The binder covered a largely hydrophobic stretch of the target, a DUF1569 domain-containing protein from an Acidobacteriota bacterium. This surface of short helices and loops was rich in aromatic residues and prolines, with polar residues and the target's N-terminus alongside.

Target: MKSLFDKSSRESLIQRMQKLDAQTPPKWGKFNSGQMLAHLSDSLRMAQGKLSVAPRISPLRIWPINSLIIYWMPFPKGAPTAPELISRPAGSIDQERTDLAGLIDEFSTRSSQTDWPEHPAFGRLNAQDWSVLAYKHIDHHLTQFGV

Starting design, a helical minibinder of 86 residues: SEEEEEIEGLSPDEKKEAYAKRFKEVFEGDEELGFSIVEFFYEEMKDSDDVDEDALEELKDAIEKRDIEKVAEVLAEYIVEKKAEQ

Here is the predicted structure of the unmutated complex.
Amino acid sequence: MKSLFDKSSRESLIQRMQKLDAQTPPKWGKFNSGQMLAHLSDSLRMAQGKLSVAPRISPLRIWPINSLIIYWMPFPKGAPTAPELISRPAGSIDQERTDLAGLIDEFSTRSSQTDWPEHPAFGRLNAQDWSVLAYKHIDHHLTQFGV
Amino acid sequence: SEEEEEIEGLSPDEKKEAYAKRFKEVFEGDEELGFSIVEFFYEEMKDSDDVDEDALEELKDAIEKRDIEKVAEVLAEYIVEKKAEQ
Repeated sequence: MKSLFDKSSRESLIQRMQKLDAQTPPKWGKFNSGQMLAHLSDSLRMAQGKLSVAPRISPLRIWPINSLIIYWMPFPKGAPTAPELISRPAGSIDQERTDLAGLIDEFSTRSSQTDWPEHPAFGRLNAQDWSVLAYKHIDHHLTQFGV
Repeated sequence: SEEEEEIEGLSPDEKKEAYAKRFKEVFEGDEELGFSIVEFFYEEMKDSDDVDEDALEELKDAIEKRDIEKVAEVLAEYIVEKKAEQ
């Protein structure tokens, strides 16, 4: 299973990020590449508990339904982005790539953490759940940009 | 999540039984919603490159028969197997 705790998975994502430049267009949606990287960085800050997103009440928060969604379902194209995760302007592409790489590395040090924040859509998640979801999210947006 | 953490320490067969029991309980609480979720899941997965075709066919058959227990067993097996792929 690919996850942010897996070194091969992280190396693959980092290599794909290097192929991105400021003019790389998305295959769908309205992000530019810098905004997309900033969005991913904010999602990892949410996983740190440093950025709050309003919870959504739904059956997707119920274990084990959330596990089914996290581990198997593909990320839907064009899914709405929470406003808290698109609220800041992006910096340069080089800065955003560097910041995201650092956040991925910091995430990888937390495999034994037990006090993860509650996910706004999926409720209480353990370390493995967070790491799989975070990988899937980054993979989805890199794919959105053809890398 | 406390229940999930307790289950993750069990043997693979014990994990499958625990997940199946929990899926069954959730489906019995709201069968229409439960089948809507699993039907949507089946439709997203049926064209996936890495799908176990035999397991997916078992899921399709169980959905068509409204066999809650079989649906829960198939889902539980998938979850336990996916989590073990680390």

At the start, binder helices 1 and 2 gathered around target W63 and P64, while helices 3 and 5 covered target L68, W72 and M73. The binder's tail reached target M1, Q128 and D129. All structures and outcomes here were computed, not measured. Each variant was made from, and compared with, the parent sequence, meaning the best design up to that point. Substitutions always refer to the binder.

## Variant 1: L33E

L33E ranked about level with the parent sequence and was not kept. In helix 3, glutamate lay against target P59 as leucine had, suggesting that its methylene groups could supply this small contact.

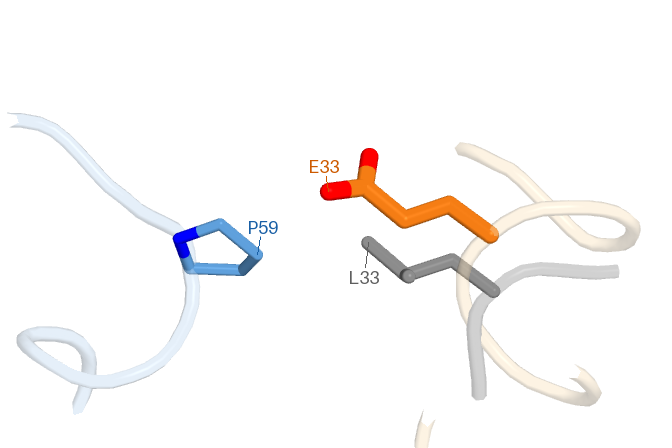
L33E beside target P59, with the old side chain in gray, the new one in orange and the target in blue. These views use one predicted model apiece and draw its polar contacts as dashes; the description keeps to bonds found in a majority of the models.

## Variant 2: F27Y+L33D

F27Y+L33D ranked lower and was set aside. The shorter aspartate lost target P59, which both leucine and glutamate had reached. In helix 2, F27 had only grazed target I65, and tyrosine made no lasting contact. Either substitution could have been responsible.

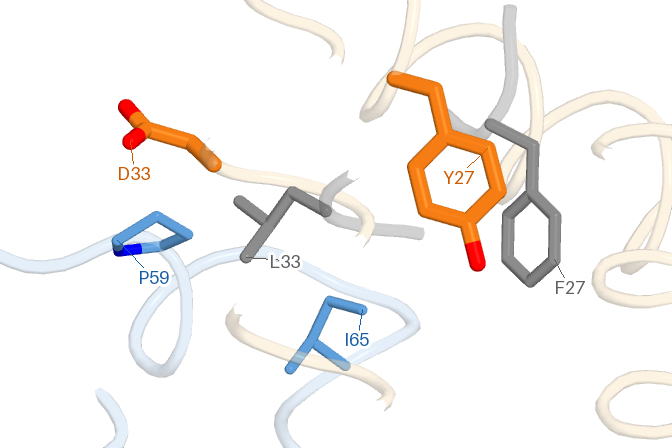
F27Y+L33D with target P59 and I65.

## Variant 3: E8K+K83Q

E8K+K83Q left the ranking essentially unchanged, so the parent sequence stayed. Position 8, in helix 1, had no stable target contact with either charge. In helix 5, Q83 retained the packing on target Y71 and a backbone hydrogen bond to target Q128, but gave up lysine's salt bridge with target D129.

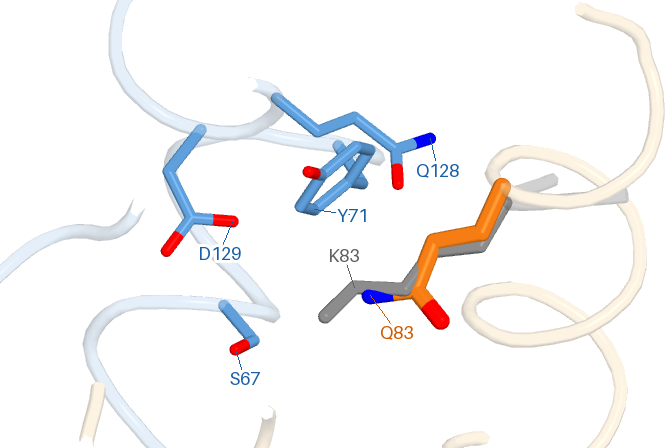
K83Q with target S67, Y71, Q128 and D129.

## Variant 4: S1E+R22P

S1E+R22P was a far poorer predicted binder and was discarded. S1 had just brushed target R124, whereas R22 had rested on target W63 and P64. The new complex could not be placed reliably. Proline lacks a backbone NH and may have disrupted helix 2, though it was not tested alone.

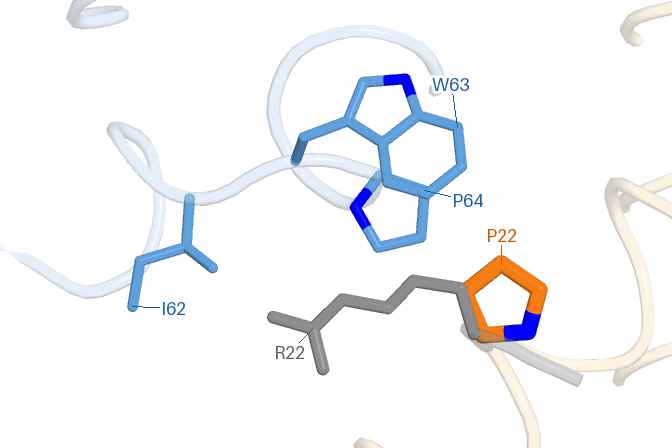
R22P near target I62, W63 and P64.

## Variant 5: I63V+Y78H

I63V+Y78H ranked higher and became the parent sequence. Position 63, in helix 4, stayed clear of the target, while H78 in helix 5 packed on target W72 as tyrosine had. Binder A55 now reached that tryptophan too, and K82 moved from target M1 to Y71. The smaller ring may have allowed a closer fit, but the two substitutions were not separated.

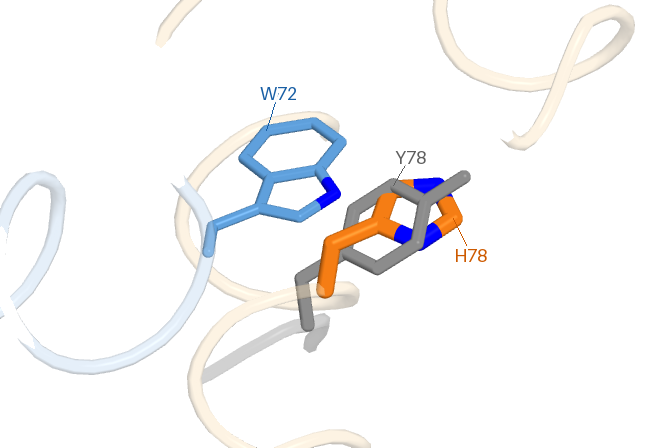
Y78H beside target W72.

## Variant 6: E31P

E31P made no real difference to the ranking and was not adopted. Neither residue engaged the target from this position in helix 3. Binder I37 lost contact with target P59, apparently at little cost.

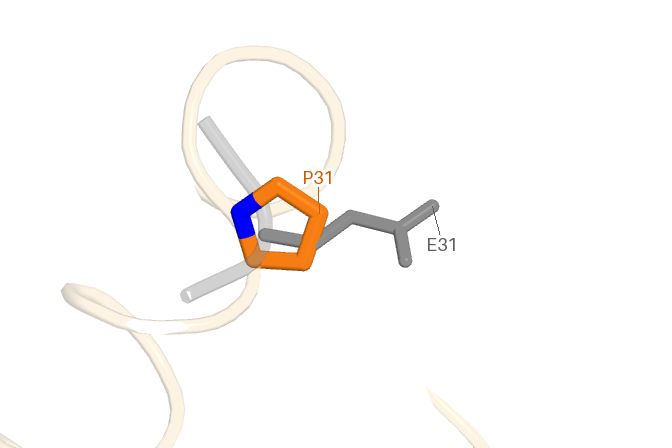
E31P, with no target residue near enough to draw.

## Variant 7: K83Q

K83Q alone gave a better predicted binder and was carried forward. In this parent sequence, lysine had packed on target Y71 without a salt bridge. Glutamine kept that packing and added a backbone hydrogen bond to target Q128. Binder Y19 also gained hydrogen bonds to target W63 and S67, as did E8 to target N126. With no salt bridge to sacrifice and no accompanying E8K, the exchange may have been more useful than in variant 3.

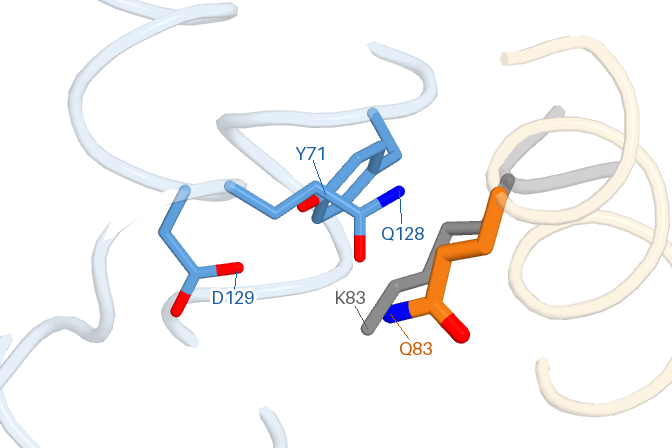
K83Q with target Y71, Q128 and D129.

## Variant 8: E4R+I7V

E4R+I7V ranked higher and replaced the parent sequence. Both helix 1 positions still packed on target W63. E4 had held a negative charge close to target D129, and arginine turned that likely repulsion into a salt bridge. This plausibly outweighed the lost hydrogen bonds to target N126 and S67, although I7V may also have contributed.

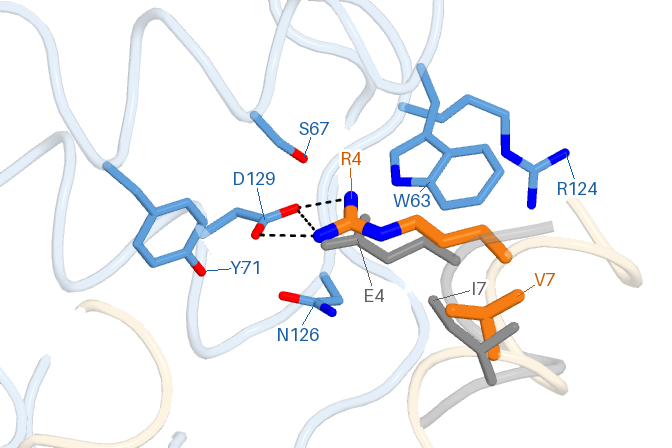
E4R+I7V with nearby target residues, including W63, N126 and D129.

## Variant 9: Y19L+F27L

Y19L+F27L ranked lower and was dropped. Leucine at position 19 still touched target W63 and P64 but could not make tyrosine's hydrogen bond to W63. Position 27 lacked a stable target contact before and after. Both variants that replaced F27 had fallen, so a role in the binder's own packing was also possible.

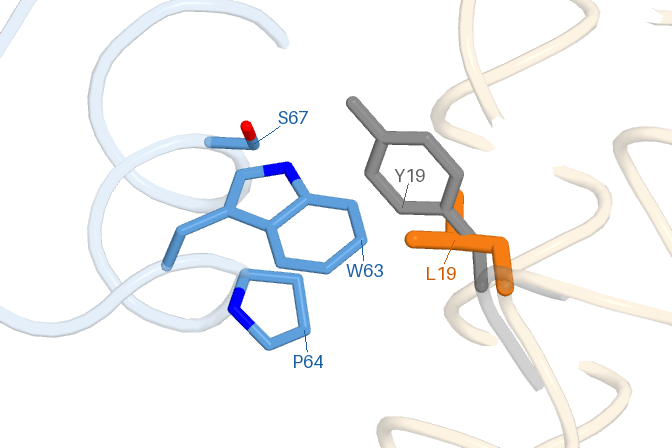
Y19L with target W63, P64 and S67.

## Variant 10: D61K

D61K ranked alongside the parent sequence, which was retained. The charge reversal fell in helix 4, where neither side chain had a partner on the target.

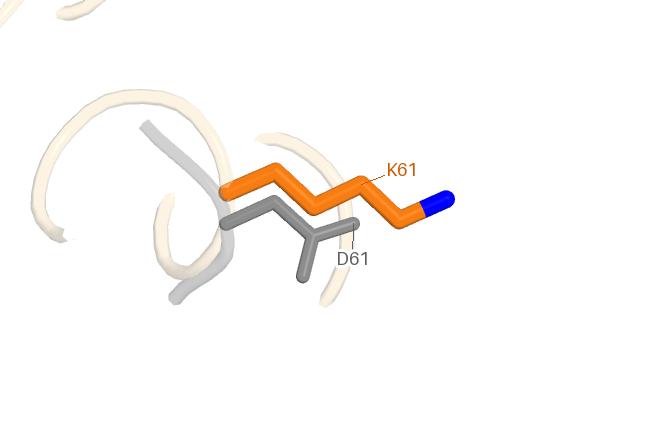
D61K, with no target residue close enough to show.

## Variant 11: M45N+E85K

M45N+E85K was a poorer predicted binder and went no further. In helix 3, M45 had spanned target W72, M73 and P74; the short, polar asparagine reached only P74. Near the tail, K85 traded packing on target M1 for a hydrogen bond between their backbones. Reduced hydrophobic coverage was a plausible cause, though E85K could have shared the cost.

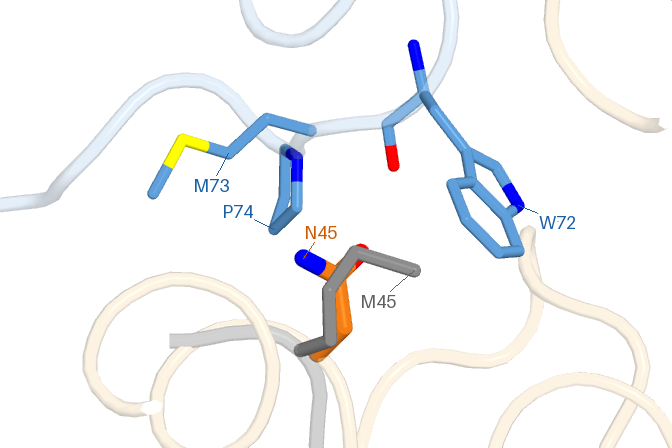
M45N with target W72, M73 and P74.

## Variant 12: E53P+E85Q

With E53P+E85Q the ranking held steady, and the pair was not kept. Position 53, in helix 4, made no lasting target contact. Q85 preserved the packing on target M1 and added a backbone hydrogen bond, suggesting that a negative charge was unnecessary there.

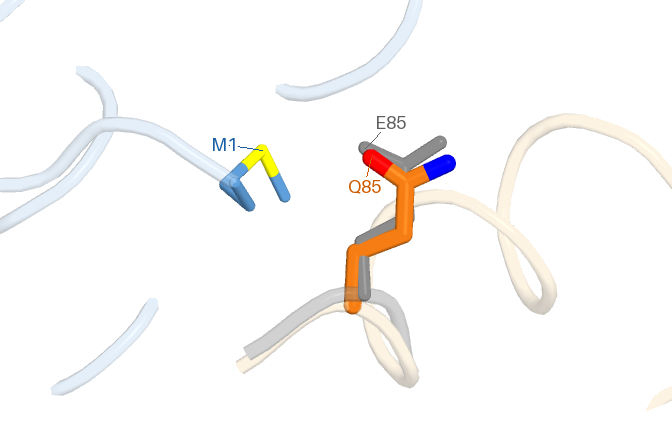
E85Q beside target M1.

## Variant 13: R22F+E85W

R22F+E85W ranked lower and was rejected. F22 still met target W63 and P64, and W85 still met target M1, so neither aromatic ring found a new partner. Binder F23 lost target I65 and binder I79 lost target Y71. The added bulk may have shifted the fit, but the contacts did not identify a clear cause.

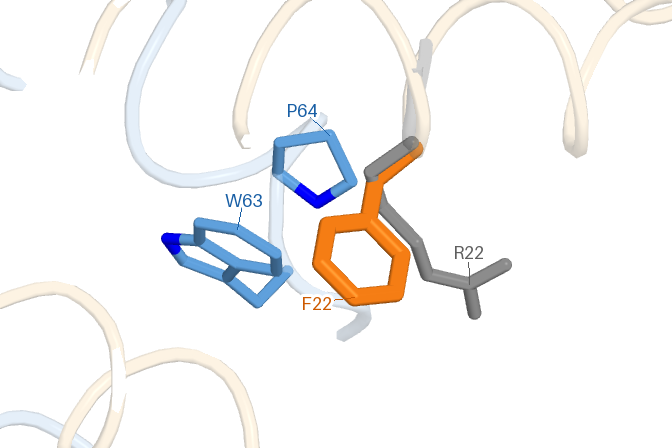
R22F with target W63 and P64.

## Variant 14: G9A+D67N

G9A+D67N was about as good a predicted binder as the parent sequence, which remained in place. These positions, in helix 1 and a loop, had no consistent target contact in either form.

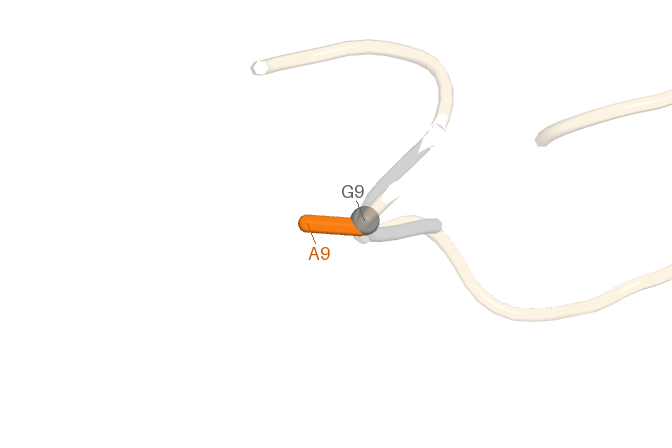
G9A, with no target residue within drawing range.

## Variant 15: F41R+E85K

F41R+E85K ranked lower and was not retained. From helix 3, F41 had covered target L68, W72 and M73. Arginine kept M73 and hydrogen-bonded to the backbone of target P74, while binder F40 and E44 lost M73. K85 again exchanged packing on target M1 for a backbone hydrogen bond. A charged group probably suited this oily patch less well than a ring, though its effect was not isolated.

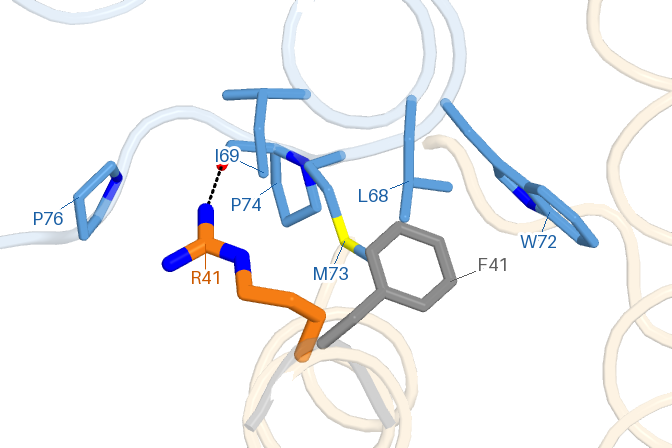
F41R among target residues including L68, W72, M73 and P74.

## Variant 16: H78L+K82L

H78L+K82L gave a poorer predicted binder and was left behind. In helix 5, L78 stayed on target W72, and L82 added W72 to lysine's contacts with target M1 and Y71. However, binder A55 and L75 lost that tryptophan. The leucines seemed to rearrange its packing without improving it.

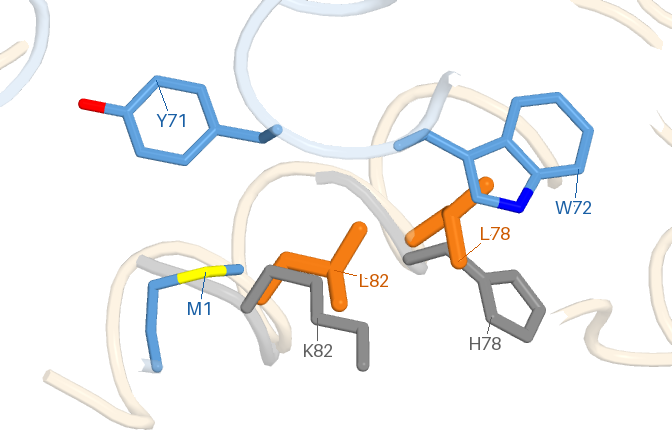
H78L+K82L with target M1, Y71 and W72.

## Variant 17: F41R+K82M

F41R+K82M ranked below the parent sequence and was dropped. R41 packed on target W72, M73 and P74 and hydrogen-bonded to the W72 backbone, but again failed to reach target L68. M82 kept lysine's contacts with target M1 and Y71. The repeated decline pointed toward F41R, although both variants replacing K82 had also fallen.

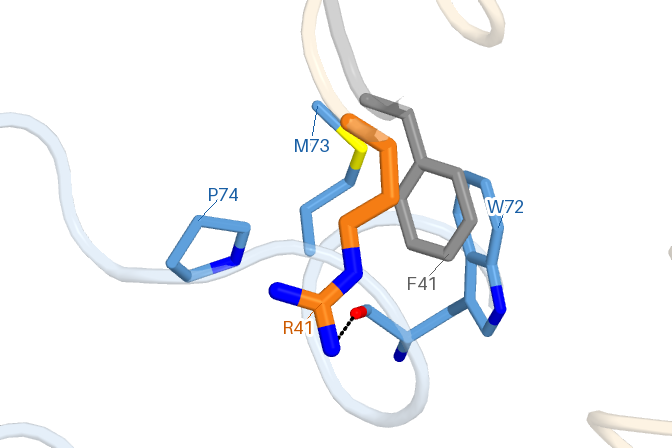
F41R with target W72, M73 and P74, the old binder laid onto the new pose.

## Variant 18: A72G

A72G ranked much the same and was not taken up. Glycine generally weakens helices, but this position in helix 5 did not engage the target and appeared to tolerate it.

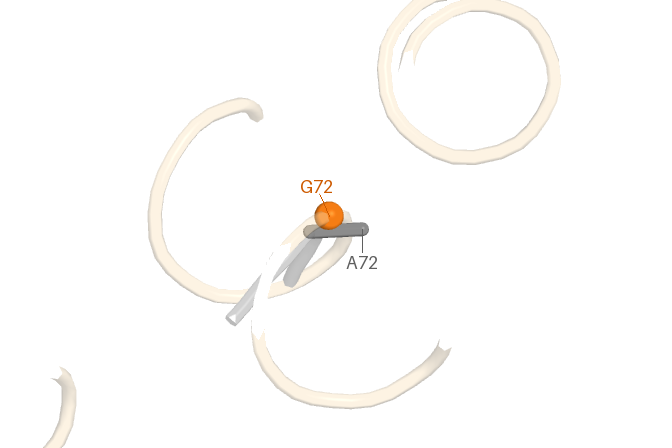
A72G, with no target residue close enough to appear.

## Variant 19: R4V

R4V ranked far lower and was discarded. Valine still packed on target W63 and also touched target N126, but the salt bridge with target D129 was gone. This single substitution showed that arginine mattered to the prediction, most likely through its charge and reach.

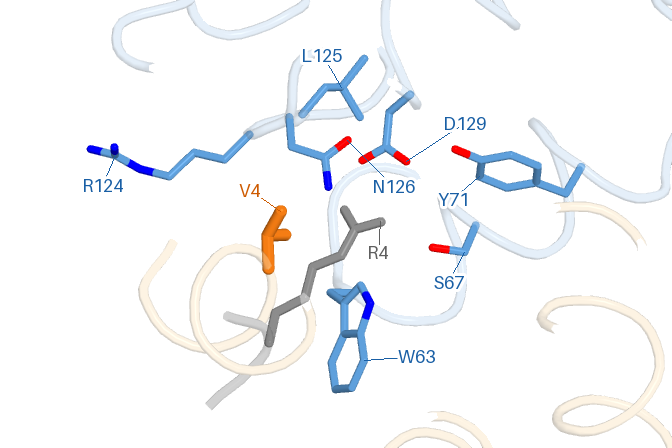
R4V with surrounding target residues, including W63, N126 and D129.

## The final design

The best design came from variant 8 and carried E4R+I7V+I63V+Y78H+K83Q. It ranked far higher than the starting design, and its interface was predicted with confidence.

Final sequence: SEEREEVEGLSPDEKKEAYAKRFKEVFEGDEELGFSIVEFFYEEMKDSDDVDEDALEELKDAVEKRDIEKVAEVLAEHIVEKQAEQ

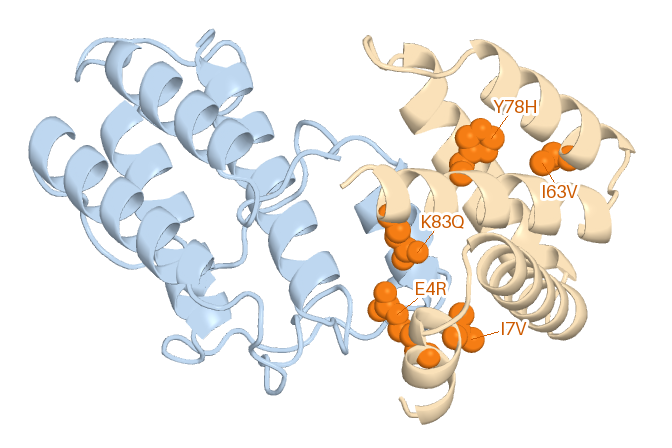
The final complex, with the target in pale blue, the binder in pale orange and the side chains that differ from the start as orange spheres.

## What the target wants

The predictions favored broad hydrophobic coverage with well-placed polar groups at its edges. Around target W63, P64 and I65, that meant packing from binder V7, R22, F23 and V26, with a hydrogen-bonding aromatic at position 19. Around target L68, W72 and M73, it meant large nonpolar side chains at positions 41 and 45, supported by F40, L75, I79 and the compact ring of H78.

The clearest preferences were arginine at binder position 4, pairing with target D129, and, in the later parent sequence, glutamine at position 83, beside target Y71 and Q128. Positions away from the interface mostly tolerated change without gain.

The predictions argued against a small nonpolar residue at position 4. With less certainty, since the substitutions came in pairs, they disfavored acid at 4, proline or phenylalanine at 22, polar residues at 41 and 45, aspartate at 33, lysine or tryptophan at 85, and replacing Y19 or F27. Making positions 78 and 82 more hydrophobic brought no predicted benefit.